Engineer: The target is anterior gradient protein 2 from Xenopus laevis: EAALRKPKRQAGATDTNGAAKSEPAPVKTKGLKTLDRGWGEDIEWAQTYEEGLAKARENNKPLMVIHHLEDCPYSIALKKAFVADKMAQKLAQEDFIMLNLVHPVADENQSPDGHYVPRVIFIDPSLTVRSDLKGRYGNKLYAYDADDIPELITNMKKAKSFLKTEL

The starting nanobody, numbered sequentially along its chain, is: QLQLVESGGGLVQPGGSLRLSCAASGFTISENSMAWVRQPHGKGLEYIATIFRKESSIWYSDSVKGRFTISRDNAKNTLYLQMNSLKPEDTAMYYCAKTHGYGYDDDGFDYKGQGTQVTVSS

This is the structural model for those sequences.
């Protein structure tokens, strides 16, 4: 069977927020204090990937990176479930450096197994990507759907225990 | 081994209704996110409806919201699309798909069927 083509075309990869080799995303809104983009206004959100990595190292906390797209039905559903879950919000507020990035991102280091959304990637303070913290899909390691919040919470808890070689 | 077979398409007048069916085999639809996508002749694919594993979340595109209803019968392992108030703009090949997300330049589907044609014309 031929692969389905997506009916909605996204902006090209040249206009991304969080690109690792460039300045932080150019759209800094003075009225958007936390840059939560609906993922939780009580969470302190890093603005860029570089800032997130720096804060993770400085505070010895894991970095949780959420890649999403504003009009993606899967991203919207995951966001709704994440905001509604009190444990997920509490963990994010207290134990993590949090970052959300609007797809697409140009830096391939931020897309270790593809450009799909939504995806959630955990990074140790050593800056090691936690490829051991997987969702339920074998070929898309970091994919979560809205019904996977329990699995996401389990992985958030595991992310607080860093890989031993990075201590 | 996975198979999705769409049926129920046909020729219908504007304002009419059709019910599409998608029989699944080789996997359990209740354990997966499922979608209906359509492709008008000579155009790209459009996601129109998604039902998530637990049916706690259902999404519709703005183009069909309020007119189309996605559902499934887990006992029959079958996905449905009830299409009401059909318009000429709904003319397309309709596919059901087993999905896991949305991919930029990549397919977000694990598998799709061969499709069923819906034609809305007077």
């Amino acid at each position: 069977e031929a692969a389905l083509r997506k009916p909605k075309r996204q902006a090209g990869a040249t206009d991304t927020n969080g690109a690792a080799k460039s300045e932080p995303a150019p759209v800094k809104t003075k009225g958007l204090k936390t840059l939560d983009r609906g993922w939780g206004e009580d969470i302190e959100w890093a603005q860029t990937y570089e800032e997130g990595l720096a804060k993770a190292r400085e505070n010895n906390k894991p970095l949780m990176v959420i890649h999403h797209l504003e009009d993606c039905p899967y991203s919207i559903a995951l966001k709704k479930a994440f905001v509604a879950d009190k444990m997920a919000q509490k963990l994010a507020q207290e134990d993590f450096i949090m970052l959300n990035l609007v797809h697409p991102v140009a830096d391939e280091n931020q897309s270790p197994d593809g450009h799909y959304v939504p995806r959630v990637i955990f990074i140790d303070p050593s800056l090691t990507v936690r490829s051991d913290l997987k969702g339920r899909y074998g070929n898309k390691l970091y994919a979560y759907d809205a019904d996977d919040i329990p699995e996401l919470i389990t992985n958030m808890k595991k992310a607080k225990s860093f890989l031993k070689t990075e201590l | 081994q996975l198979q999705l077979v769409e049926s129920g398409g046909g020729l219908v007048q504007p304002g009419g209704s059709l019910r599409l069916s998608c029989a699944a085999s080789g996997f359990t639809i209740s354990e997966n996110s499922m979608a209906w996508v359509r492709q008008p002749h000579g155009k790209g694919l459009e996601y129109i409806a998604t039902i998530f594993r637990k049916e706690s979340s259902i999404w519709y595109s703005d183009s069909v919201k309020g007119r189309f209803t996605i559902s499934r019968d887990n006992a029959k392992n079958t996905l449905y699309l009830q299409m009401n108030s059909l318009k000429p703009e709904d003319t397309a090949m309709y596919y059901c798909a087993k999905t896991h997300g949305y991919g930029y330049d990549d397919d977000g589907f694990d598998y799709k069927g061969q499709g069923t044609q819906v034609t809305v014309s007077s």

Analyst: The structures and binding changes all come from a model's predictions for each variant, not from measurement.

Engineer: The first mutant is G101I/Y102L. Neither old residue has reliable contacts, since the starting design cannot be placed with confidence. Is it predicted to bind less well than the start?

Analyst: No, it is predicted to bind better, and becomes the working design. Ile101 lies against the target's Tyr116, Val117 and Lys140. Leu102 touches target Cys72 and Val117, with a backbone-to-backbone hydrogen bond to the latter. Replacing a flexible glycine may steady the loop, though neither mutation is isolated.

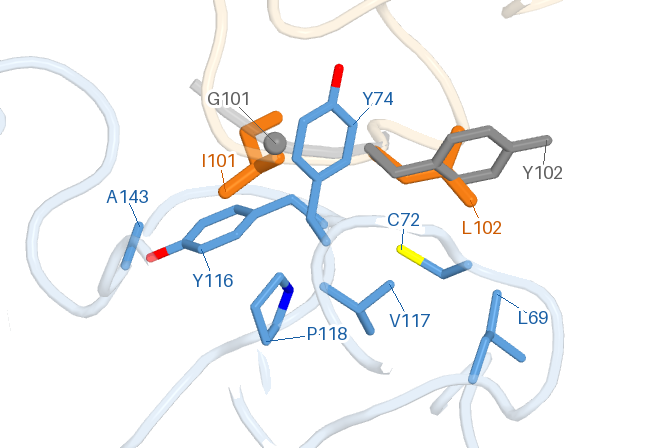
G101I/Y102L beside target Cys72, Tyr116 and Val117, with old side chains gray, new ones orange and target residues blue. Here and below, any dashes link polar atoms that lie close in one sampled model; some don't hold up in repeat predictions, and the text doesn't count them.

Engineer: Binder Trp59 touches target Pro73, Leu102 meets Cys72 and Val117, and Asp105 rests on His115. What happens to predicted binding with W59Y/L102Y/D105S?

Analyst: It likely drops slightly, so the working design stays. The new residues keep those partners, while Tyr102 adds target Leu69 and Ser105 hydrogen-bonds to His115. Binder Tyr104 loses its backbone bond to His115, and Glu55 nears the target's like-charged Asp147, which may offset the gains.

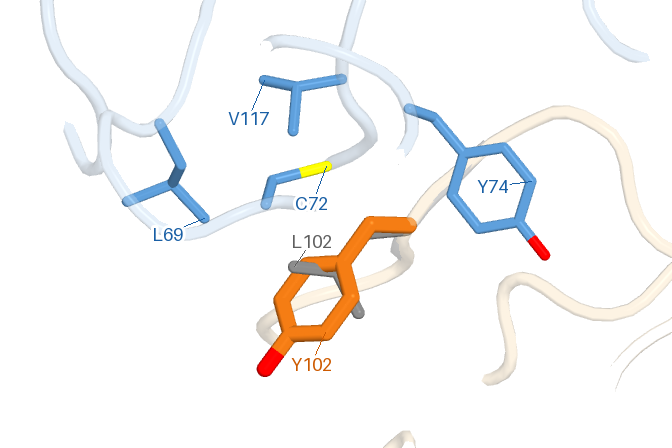
L102Y with target Leu69, Cys72, Tyr74 and Val117.

Engineer: Binder Ser33 hydrogen-bonds to target Asp145. Up, down, or flat: modelled binding after S33H?

Analyst: Up, and the mutation is carried forward. Histidine keeps that bond, while binder Thr50 and Thr99 gain contact with target Pro73 and Tyr74, respectively. The benefit may come from how these neighbours settle against the helix.

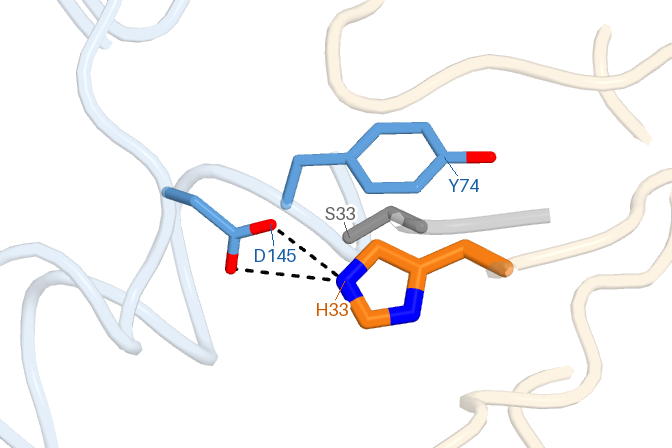
S33H with target Tyr74 and Asp145.

Engineer: Binder His33 bonds to target Asp145, Leu102 contacts Cys72 and the Val117 backbone, and Gly108 grazes Lys140. Would ordering H33P/L102Y/G108D give me a better predicted binder?

Analyst: No, an equivalent one by prediction, so it is not adopted. Tyr102 adds packing against target Leu69, Tyr74 and Val117, and Asp108 forms a salt bridge with Lys140. However, Pro33 only brushes target Tyr137 and Asp145, and binder Thr50 loses its hydrogen bond to Tyr74. Gains and losses may cancel.

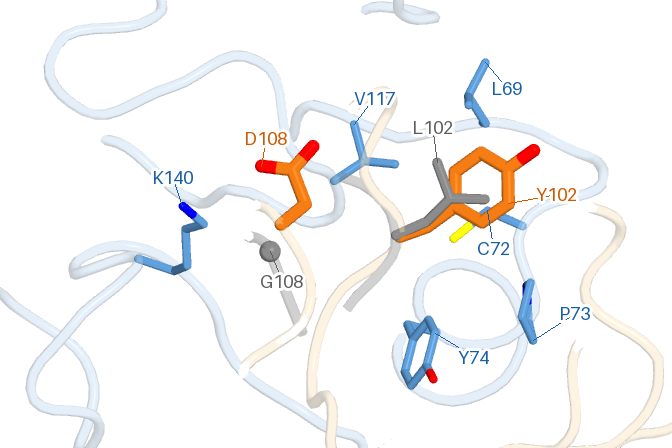
L102Y/G108D with target Leu69, Tyr74, Val117 and Lys140.

Engineer: Binder Ile101 contacts target Tyr116, Val117 and Lys140, with Leu102 still at Cys72 and Val117, and Gly108 near Lys140. Is I101A/L102Y/G108D expected to be a poorer binder than the working design?

Analyst: No, it is a better predicted binder and takes over as the working design. Ala101 keeps target Tyr116 and Lys140, Tyr102 spans Leu69, Cys72, Tyr74 and Val117, and the Asp108 backbone bonds to Lys140. Binder His100 gains contacts with target Asn139 and Lys140. The smaller alanine may let the loop sit closer, but it cannot be credited alone.

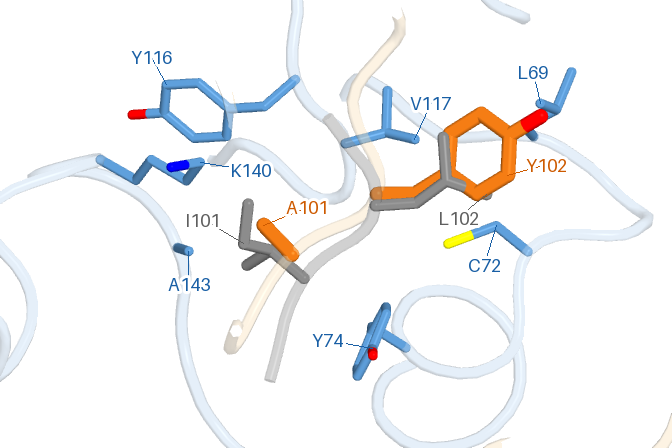
I101A/L102Y with target Leu69, Tyr74, Tyr116 and Lys140.

Engineer: Binder Thr99 touches target Tyr74. His100 lies against target Tyr137, Asn139 and Lys140, bonding to the backbones of the last two, which binder Phe109 skims. Is T99I/H100G/F109H predicted to bind less well?

Analyst: Yes, far less well, and it is set aside. The model no longer places the binder reliably. Removing the histidine's bonds while loosening the loop with glycine is a plausible cause, though the other mutations may contribute.

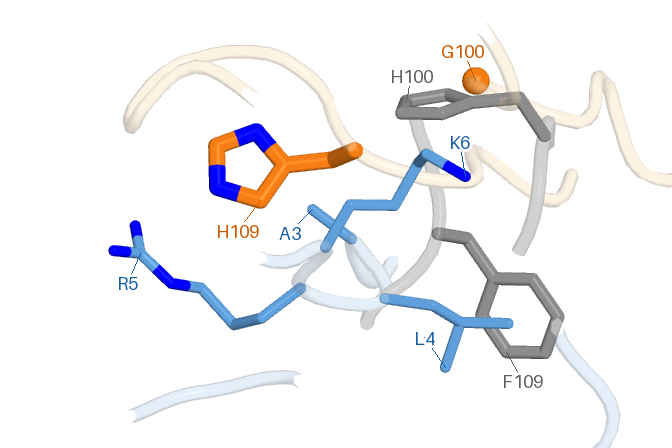
H100G/F109H, with the old binder laid onto the new pose, near target Ala3, Leu4, Arg5 and Lys6.

Engineer: Binder Trp59 sits on target Pro73, His100 holds Tyr137, Asn139 and Lys140, and Tyr104 lightly touches Leu69 and His115. What happens to computed binding with W59Y/H100N/Y104V?

Analyst: It likely falls sharply, so the working design stands. Again there is no trustworthy pose from which to read contacts. Both mutants that lose the pose replace His100, suggesting that its ring matters and a polar amide is insufficient, but neither isolates it.

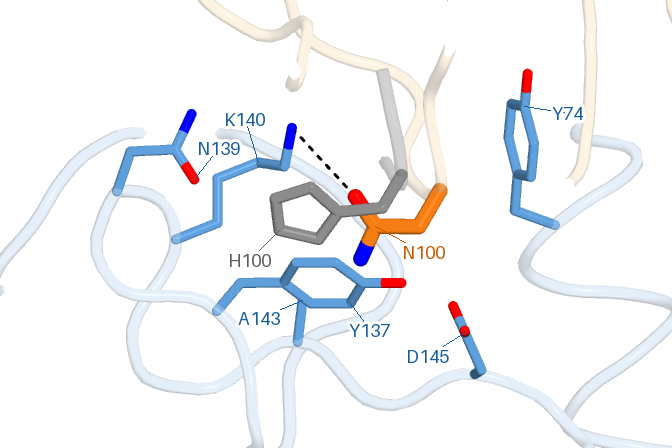
H100N with target Tyr137, Asn139 and Lys140.

Engineer: Binder Ala35 just reaches target Tyr74. Up, down, or flat: predicted binding after A35M?

Analyst: Down, so alanine stays. Methionine does press against Tyr74, but binder Tyr47 and Thr50 lose that ring, and new contacts appear with the target's N-terminal Ala2 and Ala3. The longer side chain probably displaces useful neighbours.

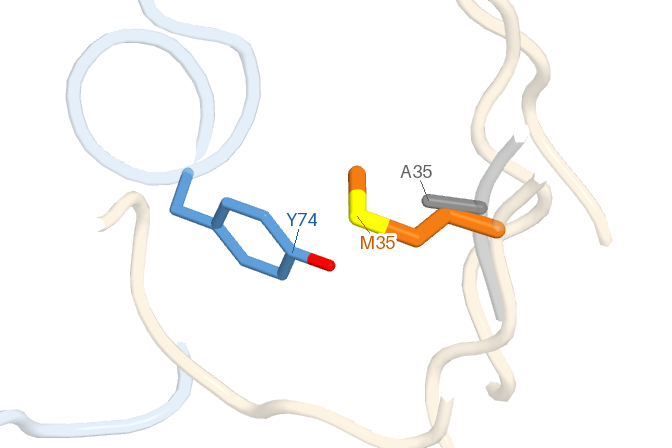
A35M with target Tyr74.

Engineer: Binder Trp59 rests against target Pro73. Would ordering W59L give me a better binder, going by the prediction?

Analyst: No, a worse predicted binder, so tryptophan remains. Leucine touches Pro73 and adds target Ile76, but binder His33 and Tyr102 lose contact with Tyr74. A flat aromatic face often stacks well on proline, and a branched side chain may not support the same seating.

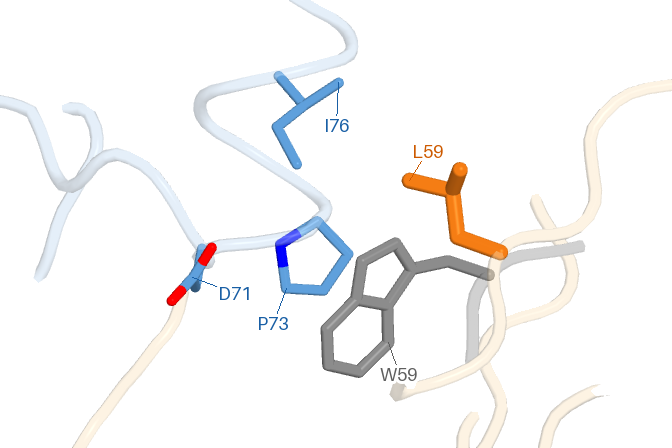
W59L with target Asp71, Pro73 and Ile76.

Engineer: Binder Phe52 covers target Pro73, Tyr74 and Ala77. Arg53 forms salt bridges with target Asp145, Asp147 and Asp148, close to the like-charged Arg136, and Tyr104 grazes Leu69 and His115. Is F52I/R53E/Y104S a poorer binder in the model?

Analyst: Yes, a far poorer one, and it is dropped. Ile52 loses target Ala77, Ser104 has no stable partner, and Glu53 gives up the salt bridges to sit near negatively charged Asp147. Charge reversal beside an acidic patch is a likely contributor, though the effects are not separated.

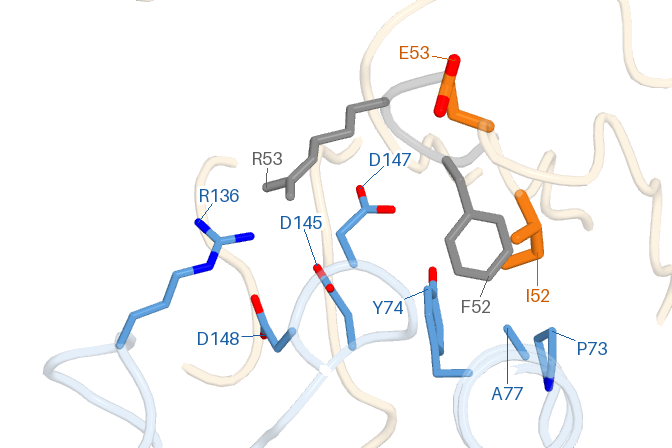
F52I/R53E with target Tyr74, Ala77, Asp145, Asp147 and Asp148.

Engineer: Binder Ser57 has no consistent contact with the target. Is S57T expected to bind less well than the working design?

Analyst: No, about as well in the model, and serine is retained. Threonine finds no partner either, which probably explains why its extra methyl matters little. New contacts elsewhere with the target's N-terminal segment bring no evident benefit.

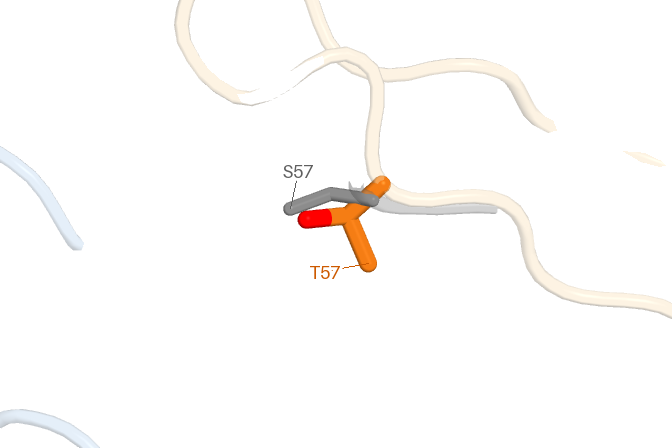
S57T, with the old binder laid onto the new pose and no target residue close enough to draw.

Engineer: Binder Phe52 meets target Pro73, Tyr74 and Ala77, while Tyr102 spans Leu69, Cys72, Tyr74 and Val117. Asp110 hydrogen-bonds to target Asn139 and pairs with the charge of Lys140. What happens to predicted binding with F52Y/Y102L/D110E?

Analyst: It likely goes down a long way, so none is kept. Tyr52 bonds to the target's Pro73 backbone but leaves Tyr74. Leu102 loses target Leu69 and Tyr74, and Glu110 trades its polar contacts for packing against Tyr137. Uncovering Tyr74 while releasing Asn139 and Lys140 could explain the drop.

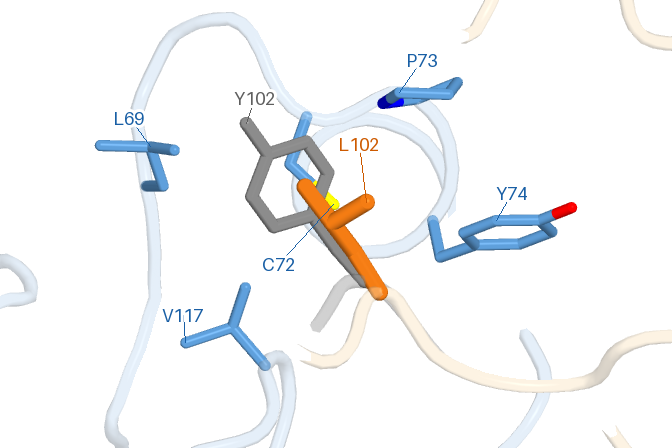
Y102L with target Leu69, Cys72, Tyr74 and Val117.

Engineer: Back to binder Ala35, at the edge of target Tyr74. Up, down, or flat: computed binding after A35I?

Analyst: Down, leaving the working design unchanged. Isoleucine scarcely reaches Tyr74, while binder Tyr47 loses that ring, Thr50 loses target Pro73 and His100 loses its packing against Lys140. Together with the methionine result, this suggests little room for bulk here.

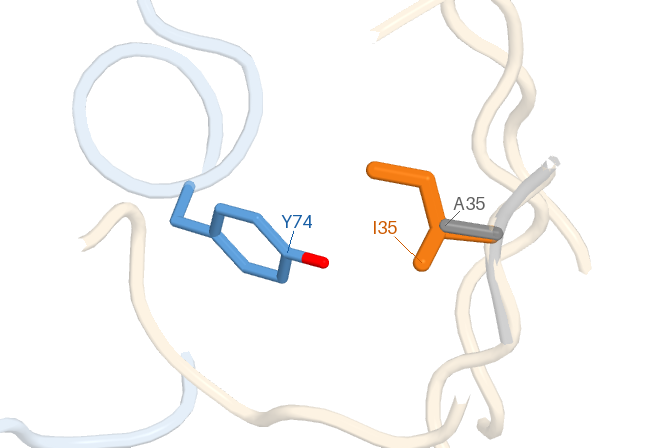
A35I near target Tyr74, with the old binder laid onto the new pose.

Engineer: Binder His33 touches target Tyr74 and hydrogen-bonds to Asp145. Would ordering H33P alone give me a better predicted binder than I have now?

Analyst: Yes, a better one by prediction, and it becomes the working design. The pose shifts, with Pro33 lying against target Tyr137 and Asp145, and binder Arg53 gaining hydrogen bonds with target Asp147. The hydrogen bond from position 33 therefore looks dispensable, and compact, rigid proline may seat the binder better against the acidic loop. Its earlier neutral result came with other mutations and with Ile101 present.

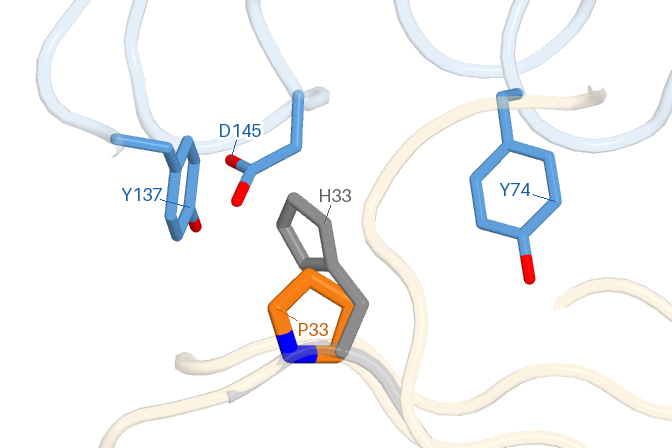
H33P near target Tyr74, Tyr137 and Asp145, with the old binder laid onto the new pose.

Engineer: Binder Asp106 has no lasting target contact. Is D106S predicted to be a poorer binder?

Analyst: No, an equivalent one, and aspartate stays. Serine also lacks a partner. The pose moves and binder Asp105 gains a hydrogen bond to target His115, but position 106 itself seems to contribute little.

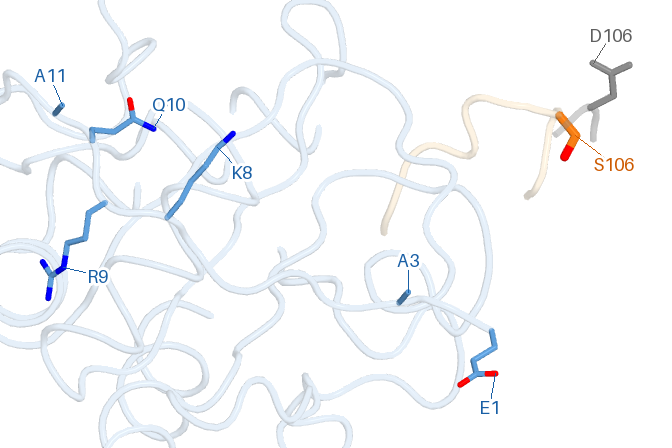
D106S with target Lys8, Arg9 and Gln10.

Engineer: Binder Arg53 forms salt bridges with target Asp145 and Asp148, hydrogen-bonds to Tyr137 and Asp147, and lies against Arg136. Does R53N bind less well in the model?

Analyst: Yes, less well, so arginine is kept. Asparagine hydrogen-bonds to target Asp145 and Asp147 but cannot form salt bridges. This single mutation suggests that arginine's charge and reach outweigh any repulsion from the target's Arg136.

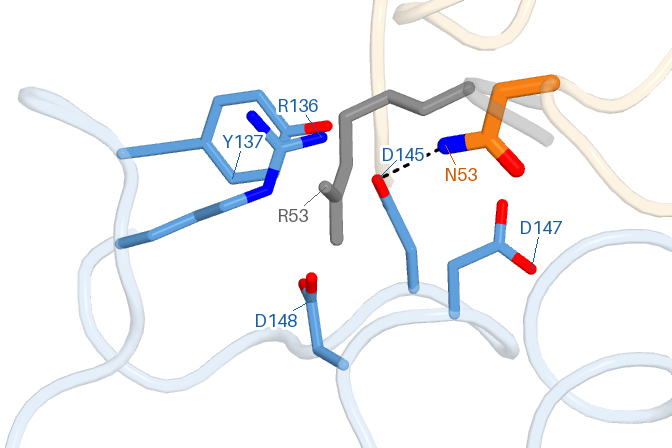
R53N with target Arg136, Tyr137, Asp145, Asp147 and Asp148.

Engineer: Binder Gly103 makes glancing contact with target His115, Tyr116 and Lys140. What happens to modelled binding with G103Y?

Analyst: It likely goes down, and glycine remains. Tyrosine presses against those residues and target Gly114, and its backbone bonds to Lys6, while binder Tyr104 loses target Leu69. The contacts do not clearly explain the decline; the loop may need glycine's small size or backbone freedom.

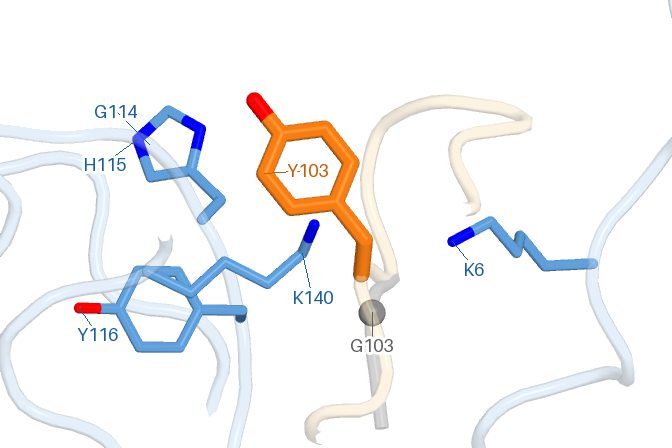
G103Y with target Lys6, Gly114, His115, Tyr116 and Lys140.

Engineer: Binder Asp106 still lacks a steady partner. Up, down, or flat: predicted binding after D106E?

Analyst: Flat, so it is not carried forward. Glutamate only brushes target Lys6, and the binder's framework gains contacts with Arg5 and Lys6. As with serine, this suggests a peripheral position.

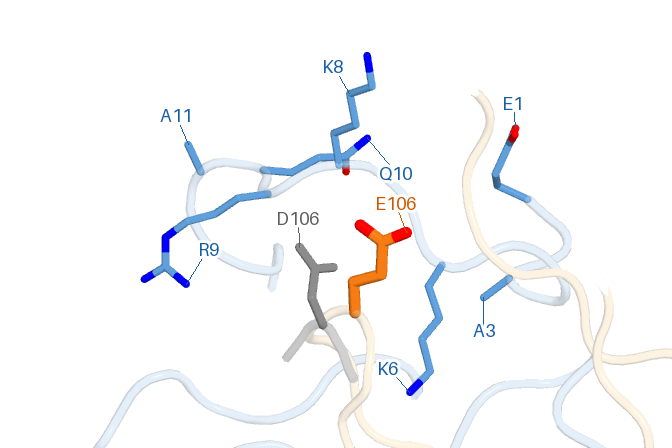
D106E with target Lys6, Lys8, Arg9 and Gln10.

Engineer: Which design is best overall?

Analyst: The working design reached with H33P, which is S33P/G101A/G108D relative to the start, with Tyr102 restored. It has a confident modelled interface and is predicted to bind far better than the starting nanobody: QLQLVESGGGLVQPGGSLRLSCAASGFTISENPMAWVRQPHGKGLEYIATIFRKESSIWYSDSVKGRFTISRDNAKNTLYLQMNSLKPEDTAMYYCAKTHAYGYDDDDFDYKGQGTQVTVSS

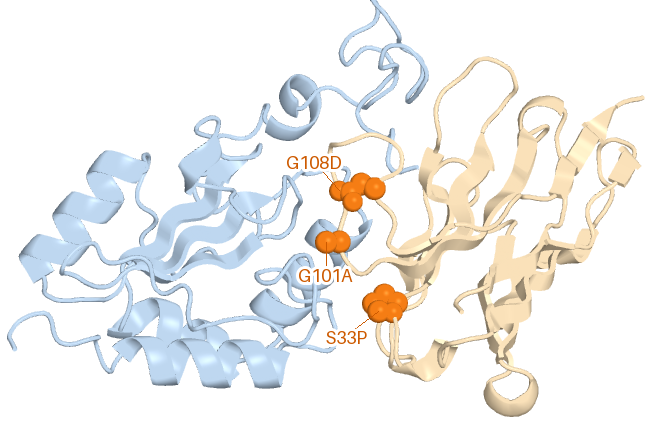
The whole final complex, with the target pale blue, the binder pale orange and side chains that differ from the start as orange spheres.

Engineer: What does this target want from a binder?

Analyst: The predictions favor aromatic cover for the target's Pro73 and Tyr74, supplied by binder Tyr47, Phe52, Trp59 and Tyr102. They also favor a long, positive side chain at binder position 53, facing target Asp145, Asp147 and Asp148, and proline at 33 against Tyr137 and Asp145.

In the binder's long loop, Tyr102 and Tyr104 pair their backbones with target Val117 and His115, and small Ala101 sits on Tyr116. Binder His100 bonds to the backbone of target Asn139 and Lys140, supported by Asp108 at Lys140 and Asp110 at Asn139. Single mutations back the choices at 33, 53 and 59; the others rest on combined mutations or modelled contacts.

The predictions argue against bulk at binder positions 35 and 103, leucine at 59, removing the positive charge at 53, and probably replacing His100. Positions 57 and 106 tolerate the changes tried, and extra contacts with the target's N-terminal segment are no sign of better predicted binding.